# A nanobody against a Desulfovibrionaceae DUF4125 protein

The target, a DUF4125 domain-containing protein: MSSRTQLVQDIIGIEWDMFSNVHNTGGKASCQNDREDFVIMRKSQFSIWGDDTLASYLADLVKAQQDRRNLMSEKYGFMMESTFPDEFAGIADQLPTVSPASMQLIEDIVTQHVLWKEELNSKYPVLGTLGRAARSTGDRMGMPSLETYMRAELKTYSPATIALVHEDTMQHKKQGRNDAMATLLAQVQQCGFSSLEEAEEYQKKMV

The starting nanobody: QVQLQESGGGLVQAGGSLRLSCAASGNNSSLSQAGWYRQAPGKEREFVAAIDWFDITYYADSVKGRFTISRDNAKNTVYLQMNSLKPEDTAVYYCASAVRFYWGQGTQVTVSS

Computed backbone of the complex, before any changes:
Amino acid sequence: MSSRTQLVQDIIGIEWDMFSNVHNTGGKASCQNDREDFVIMRKSQFSIWGDDTLASYLADLVKAQQDRRNLMSEKYGFMMESTFPDEFAGIADQLPTVSPASMQLIEDIVTQHVLWKEELNSKYPVLGTLGRAARSTGDRMGMPSLETYMRAELKTYSPATIALVHEDTMQHKKQGRNDAMATLLAQVQQCGFSSLEEAEEYQKKMV
Amino acid sequence: QVQLQESGGGLVQAGGSLRLSCAASGNNSSLSQAGWYRQAPGKEREFVAAIDWFDITYYADSVKGRFTISRDNAKNTVYLQMNSLKPEDTAVYYCASAVRFYWGQGTQVTVSS
Repeated sequence: MSSRTQLVQDIIGIEWDMFSNVHNTGGKASCQNDREDFVIMRKSQFSIWGDDTLASYLADLVKAQQDRRNLMSEKYGFMMESTFPDEFAGIADQLPTVSPASMQLIEDIVTQHVLWKEELNSKYPVLGTLGRAARSTGDRMGMPSLETYMRAELKTYSPATIALVHEDTMQHKKQGRNDAMATLLAQVQQCGFSSLEEAEEYQKKMV
Repeated sequence: QVQLQESGGGLVQAGGSLRLSCAASGNNSSLSQAGWYRQAPGKEREFVAAIDWFDITYYADSVKGRFTISRDNAKNTVYLQMNSLKPEDTAVYYCASAVRFYWGQGTQVTVSS
């Protein structure tokens, strides 16, 4: 087993434990099906991170456990600023503080991913209809946007992990890669499609 | 293959109510992130409601306060309770899983004035 594979397995194990503690769900069969979806989504996100970033994030998760923090709850809390602002006012002081330096890196990452998501939505419009809107202006349409979701998740990370995600993002930009497309490709491949084109054509036939 | 089957559509007078169901079947089916969308003739498909992993619900402004999404994990089913229906709610309603890329065939809702 590669060290990367072990890192991803350990990350998802801790994240699932945190997720399970936020929600009190019924029956084993129901919980197992939810875990499979969770793994698909998380593996897809981790597919674009380097090994140093994965190792740093795992350390964040272990530290959070030691500190009795739940990063899944914190992510939800940060998303509420945009999606449920009245409720957010009641929990804002329970969330971690993000330094201005870390916020600048977060905004660089989010800006780049929004641009990549917009490019993806233009090229694969049917797949884009199933996904989140790119920009936070779409939050009032119901579902949190990529912008809102990603900003919230990054705010739960340590400064070291934020810097490593930023480094990965800027390197992929320099290389001409689109991480939004890479993430979605990893997702559709876990669902049995070989390419984004194949997945897009399949969805057109179902609509 | 996973299949999504919508049911509960029909003809109803304005002010009336309908309850849509979306049942997922097949191997490893899941509705952990599920939503309802609708498409009126000549219009683009639009978001109606969604429910996430934490049972947090999201609604389009046009239906907020009138529609309620819910989920029964034991039955692998998502519901849309539609109250105070208006003629502009007339559309084909689709259920979808954003994680697995499944759509149902749709169920027609027609609201007469």

The site is mostly helical. It includes an acidic stretch (D34, E36, D37), a largely hydrophobic surface around F19, M41 and Y76, another around L127, L130 and V188, and a loop carrying G142, M143 and P144. Residues are numbered sequentially along each chain, with no antibody numbering scheme. All structures and outcomes here come from a prediction model, and nothing has been measured.

## CDR2 and CDR3 at the target's helices

The first variant combines W53->Q and R100->L, and computed binding drops sharply. In the starting binder, W53 lies against target F19, D34, D37 and F38, while R100 forms salt bridges with target E36 and D37. The variant has no reliable placement, so losing the ring, the charge or both could be responsible.

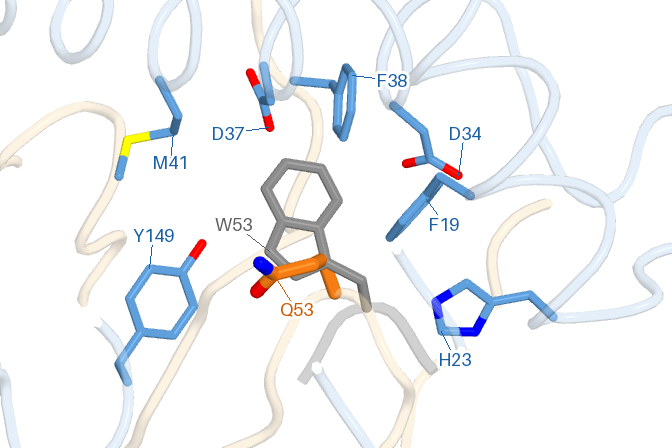
W53->Q near target F19, D37 and F38, with the old side chain in gray, the new one in orange and target residues in blue. In every panel, a dashed line is a polar contact in that particular model; some don't hold up in repeat predictions, and the text doesn't count them.

Pairing F54->K with R100->L also gives a much poorer predicted binder. F54 normally rests on target F19, V22 and H23, an awkward setting for a charged lysine. Again the model cannot place the binder convincingly. The shared R100 replacement is a suspect, though it is not tested alone.

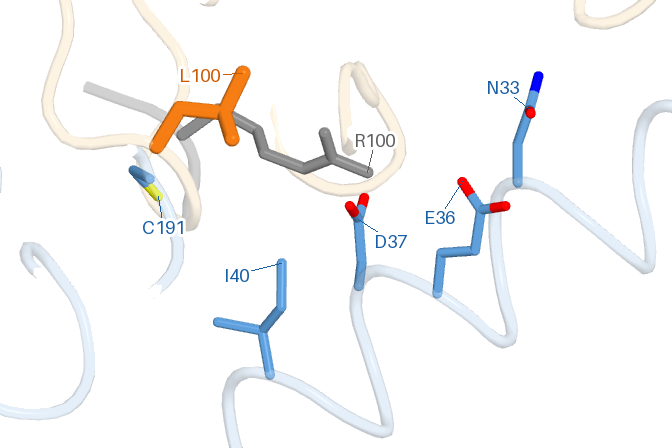
R100->L beside target E36, D37 and I40.

F54->W with Y58->N ranks higher than the start. The larger ring at 54 keeps target F19 and V22, leaves H23, and reaches M72, Y76 and M79. N58 retains only M143 of the target loop that tyrosine covered. Nearby, binder W53 trades target D37 for M41 and a backbone hydrogen bond to H23. More hydrophobic burial may explain the gain, but the replacements cannot be credited separately. Both carry forward.

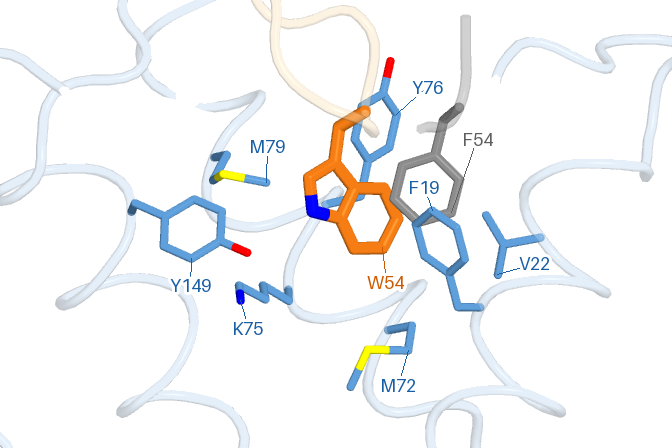
F54->W among target F19, M72, Y76 and M79.

With D52->E and I56->D, computed binding goes down relative to the best design so far. Binder D52 has a salt bridge to target R132, which the longer glutamate gives up, touching G142 instead. I56 leans on target Y76 and P144, whereas aspartate only grazes G142. Keeping a charge evidently does not guarantee keeping its pairing, and an acid probably stands in poorly for a nonpolar contact.

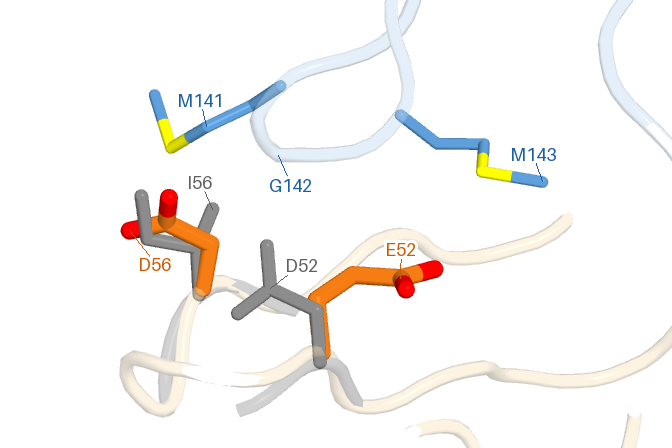
I56->D and D52->E near target M141, G142 and M143, with the old binder overlaid on the new pose.

## The target's loops and acidic stretch

T57->Y together with A98->Q is a predicted gain. Binder position 57 makes the same backbone-to-backbone hydrogen bond with target M143 before and after. Q98 preserves alanine's backbone bond to target Q187 and adds contact with L130. That extra reach is a plausible cause, although tyrosine may contribute in ways the contacts do not show. This becomes the best design so far.

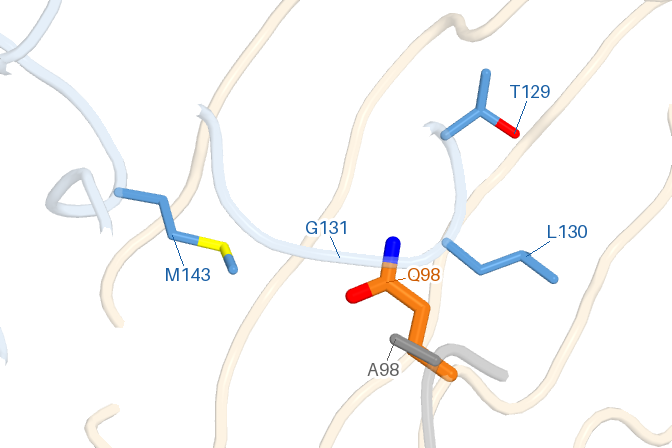
A98->Q next to target T129, L130 and G131.

The variant carrying W54->R and Y57->V ranks lower. Tryptophan spans target F19, H23, K75, Y76, M79 and Y149, of which arginine keeps only H23 and Y76. V57 loses the backbone bond to target M143 and just brushes M141. The binder also settles differently, breaking the salt bridge from its D52 to target R132. As with lysine earlier, a positive charge seems ill suited to position 54.

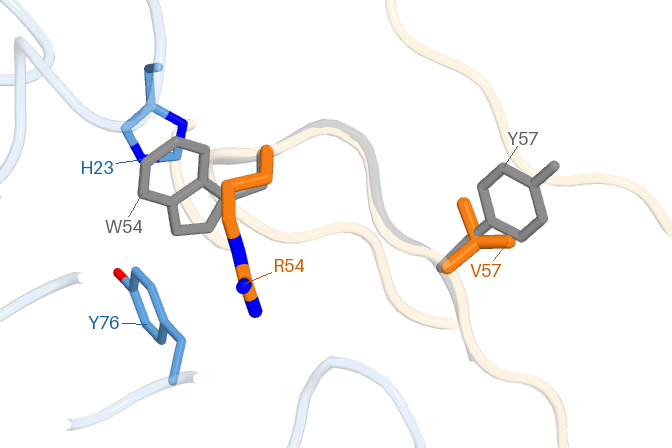
W54->R and Y57->V with target H23 and Y76, the old binder superimposed on the new pose.

In CDR1, S29->E plus S32->N is predicted to diminish binding. E29 loses serine's backbone hydrogen bond to target N33. N32 still hydrogen-bonds to target D37 and touches D34, but nestles less against D37. Small serines may simply fit this stretch better, and glutamate brings negative charge toward an already acidic surface.

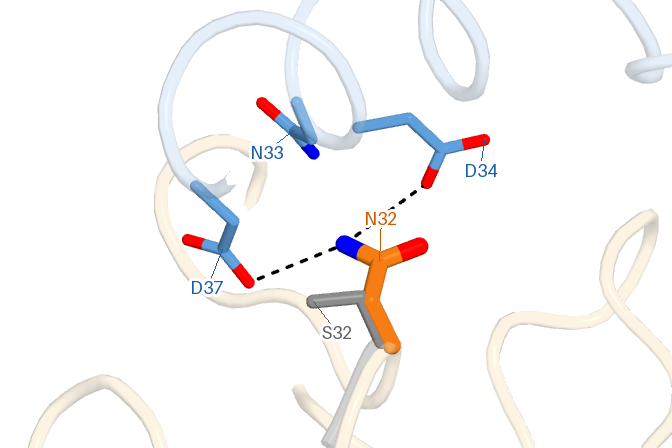
S32->N facing target N33, D34 and D37.

D52->F and R100->I produce a large predicted loss. Binder D52 pairs with target R132, and binder R100 with target E36 and D37, and neither hydrophobic substitute can form a salt bridge. With no trustworthy complex to inspect, the lost charge pairing is a likely explanation only.

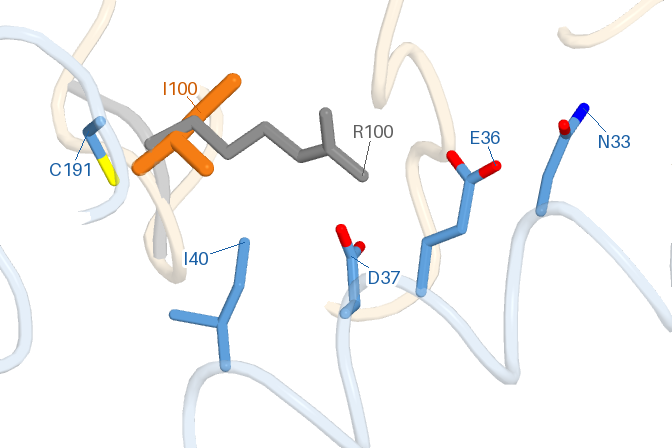
R100->I near target E36, D37 and I40.

## The CDR2 tip and the strand after it

W53->M, on its own, gives a better predicted binder. Methionine meets the same target residues as tryptophan (F19, F38 and M41), while the backbone hydrogen bond to H23 disappears. No new contact explains the gain. Perhaps a flexible, slimmer side chain fits this hydrophobic spot with less strain. M53 joins the best design so far.

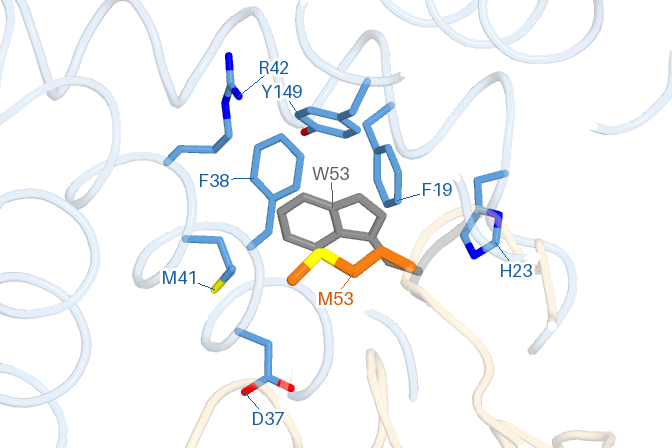
W53->M against target F19, F38 and M41.

W54->F with V99->I leaves computed binding essentially unchanged. Phenylalanine holds tryptophan's contacts with target F19, M72, K75, Y76 and M79, and adds H23 and Y149. I99, like valine, touches target D37, I40 and M41 and bonds through its backbone to Q187. Either aromatic ring therefore looks workable at 54 in this setting. Neither replacement is kept.

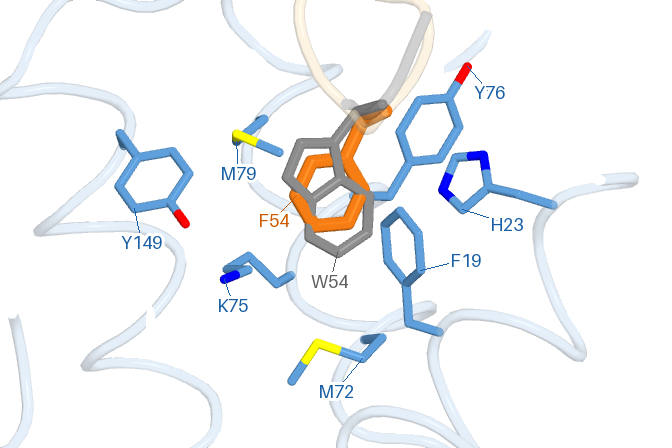
W54->F surrounded by target F19, Y76, M79 and Y149.

After Y57->N and R100->N, the design ranks far lower. Binder position 57 loses its backbone hydrogen bonds with target G142 and M143 and only skims that loop. N100 contacts target C191 in place of E36, D37 and I40. A polar but neutral side chain apparently cannot do arginine's job, though the loosened loop may share the blame.

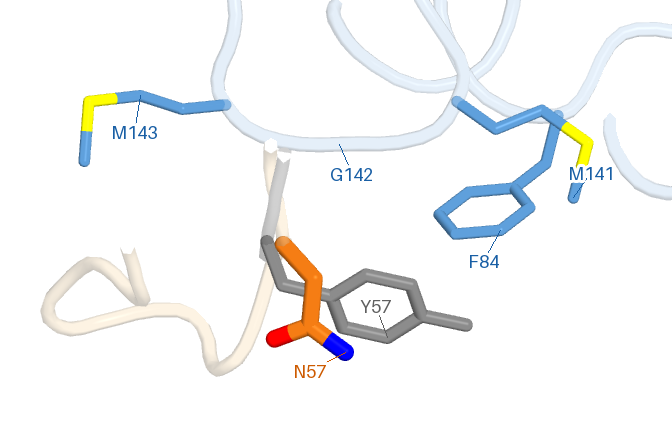
Y57->N alongside target M141, G142 and M143.

The single replacement N58->D is a predicted loss. Asparagine sits against target G142 and M143, while aspartate hardly reaches M143, and neighboring binder Y57 loses its backbone bonds to both. The two side chains are nearly the same shape, so the added charge probably unsettles this close approach to the loop.

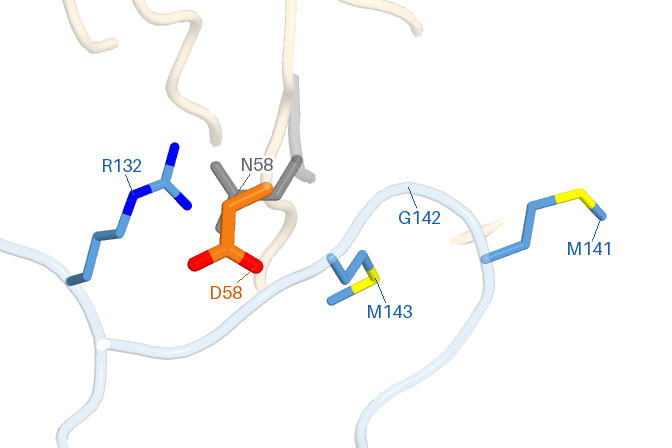
N58->D near target R132, G142 and M143.

## CDR3 and CDR1

Computed binding falls steeply with A96->G and R100->V. Binder position 96 makes only glancing contact with target L130 either way. V100 exchanges the salt bridges to target E36 and D37 for contact with C191. The whole binder moves, losing the D52 salt bridge and framework hydrogen bonds to target T129 and Q203. This fits a role for R100 as an anchor, although glycine could also loosen the base of CDR3.

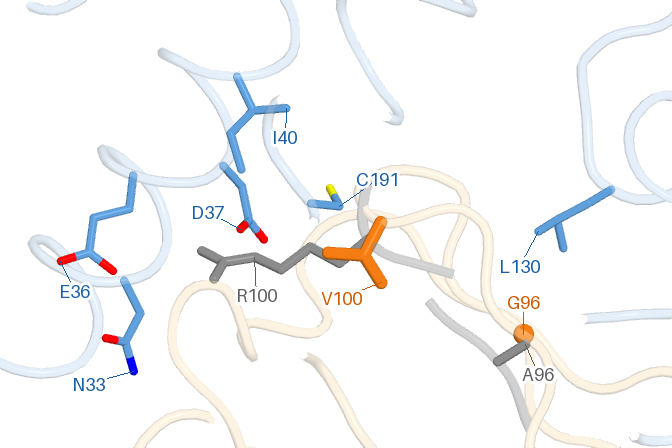
R100->V and A96->G with target E36, D37, L130 and C191.

S32->W combined with F101->V makes a far poorer predicted binder. W32 gains contact with target F19, D34 and F38 but lacks serine's hydrogen bond to D37, and binder M53 loses F38, possibly through crowding. F101 fills a pocket lined by target L127, L130, Q187, V188, C191 and Q203. Valine reaches only L130 and Q203, presumably leaving much of it empty.

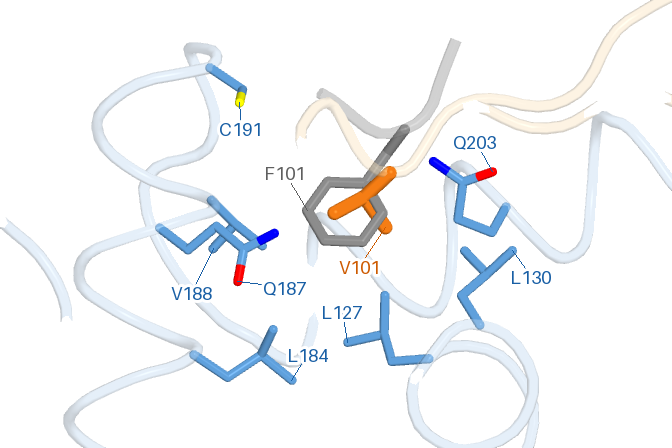
F101->V amid target L127, L130, V188 and Q203.

S30->Q and F101->T are predicted to diminish binding greatly. Q30 keeps serine's hydrogen bond to target D34 but not the one to D37. T101 offers a backbone bond to target Q203 and none of the ring's pocket contacts. Both variants that shrink F101 fare badly, which suggests the pocket needs bulk, but each also alters CDR1.

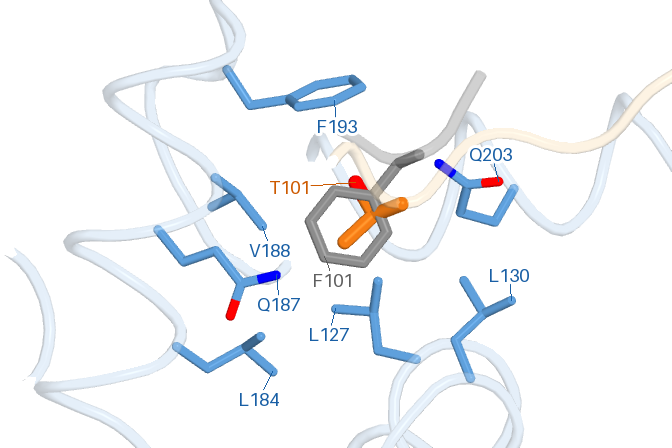
F101->T near target L127, L130, V188 and Q203.

L31->R alone ranks much lower. Binder L31 has only a faint contact with target D37, and arginine finds no lasting partner. Elsewhere, binder R45 switches its hydrogen bond from the backbone of target Q203 to that of M206. These small changes do not account for so large a drop. Leucine may instead be supporting the shape of CDR1.

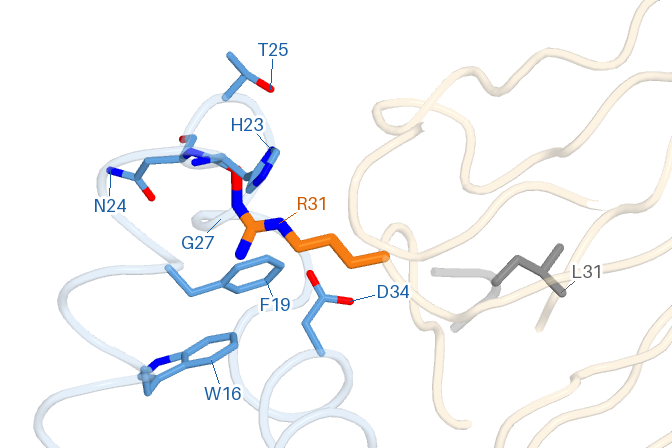
L31->R near target F19, H23 and D34, with the old binder laid over the new pose.

## What this target wants from a binder

The best design overall carries W53->M, F54->W, T57->Y, Y58->N and A98->Q. It ranks far above the start, with a confidently modelled interface.

Its sequence: QVQLQESGGGLVQAGGSLRLSCAASGNNSSLSQAGWYRQAPGKEREFVAAIDMWDIYNYADSVKGRFTISRDNAKNTVYLQMNSLKPEDTAVYYCASQVRFYWGQGTQVTVSS

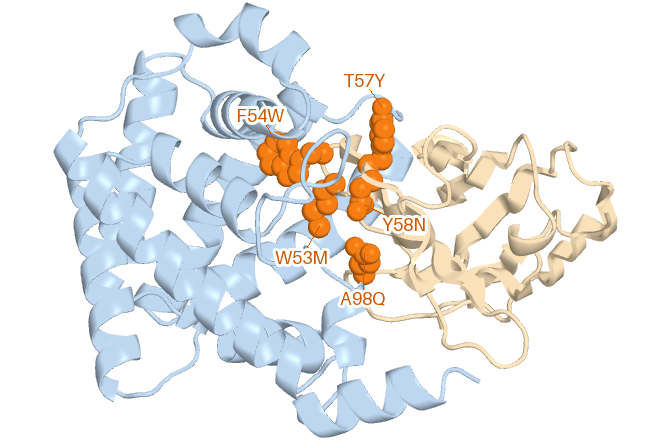
The final complex, with the target in pale blue, the binder in pale orange and side chains that differ from the start as orange spheres.

The predictions favor hydrophobic side chains held between charge pairs. On the binder, that means methionine at 53 against target F19, F38 and M41, an aromatic ring at 54 by Y76 and M79, isoleucine at 56, valine or isoleucine at 99, and phenylalanine at 101 in the L127/V188 pocket. The charge pairs are binder R100 with target E36 and D37, and binder D52 with target R132. Every variant lacking R100 ranks far lower, although each has a second replacement.

Around these, the models prefer serines at 30 and 32 to hydrogen-bond with the acidic stretch, Y57 and a neutral 58 along the G142/M143 loop, and Q98 beside target L130. They argue against a positive charge at 54, acids at 56 or 58, a small residue at 101, and arginine in place of L31, however little that leucine touches the target.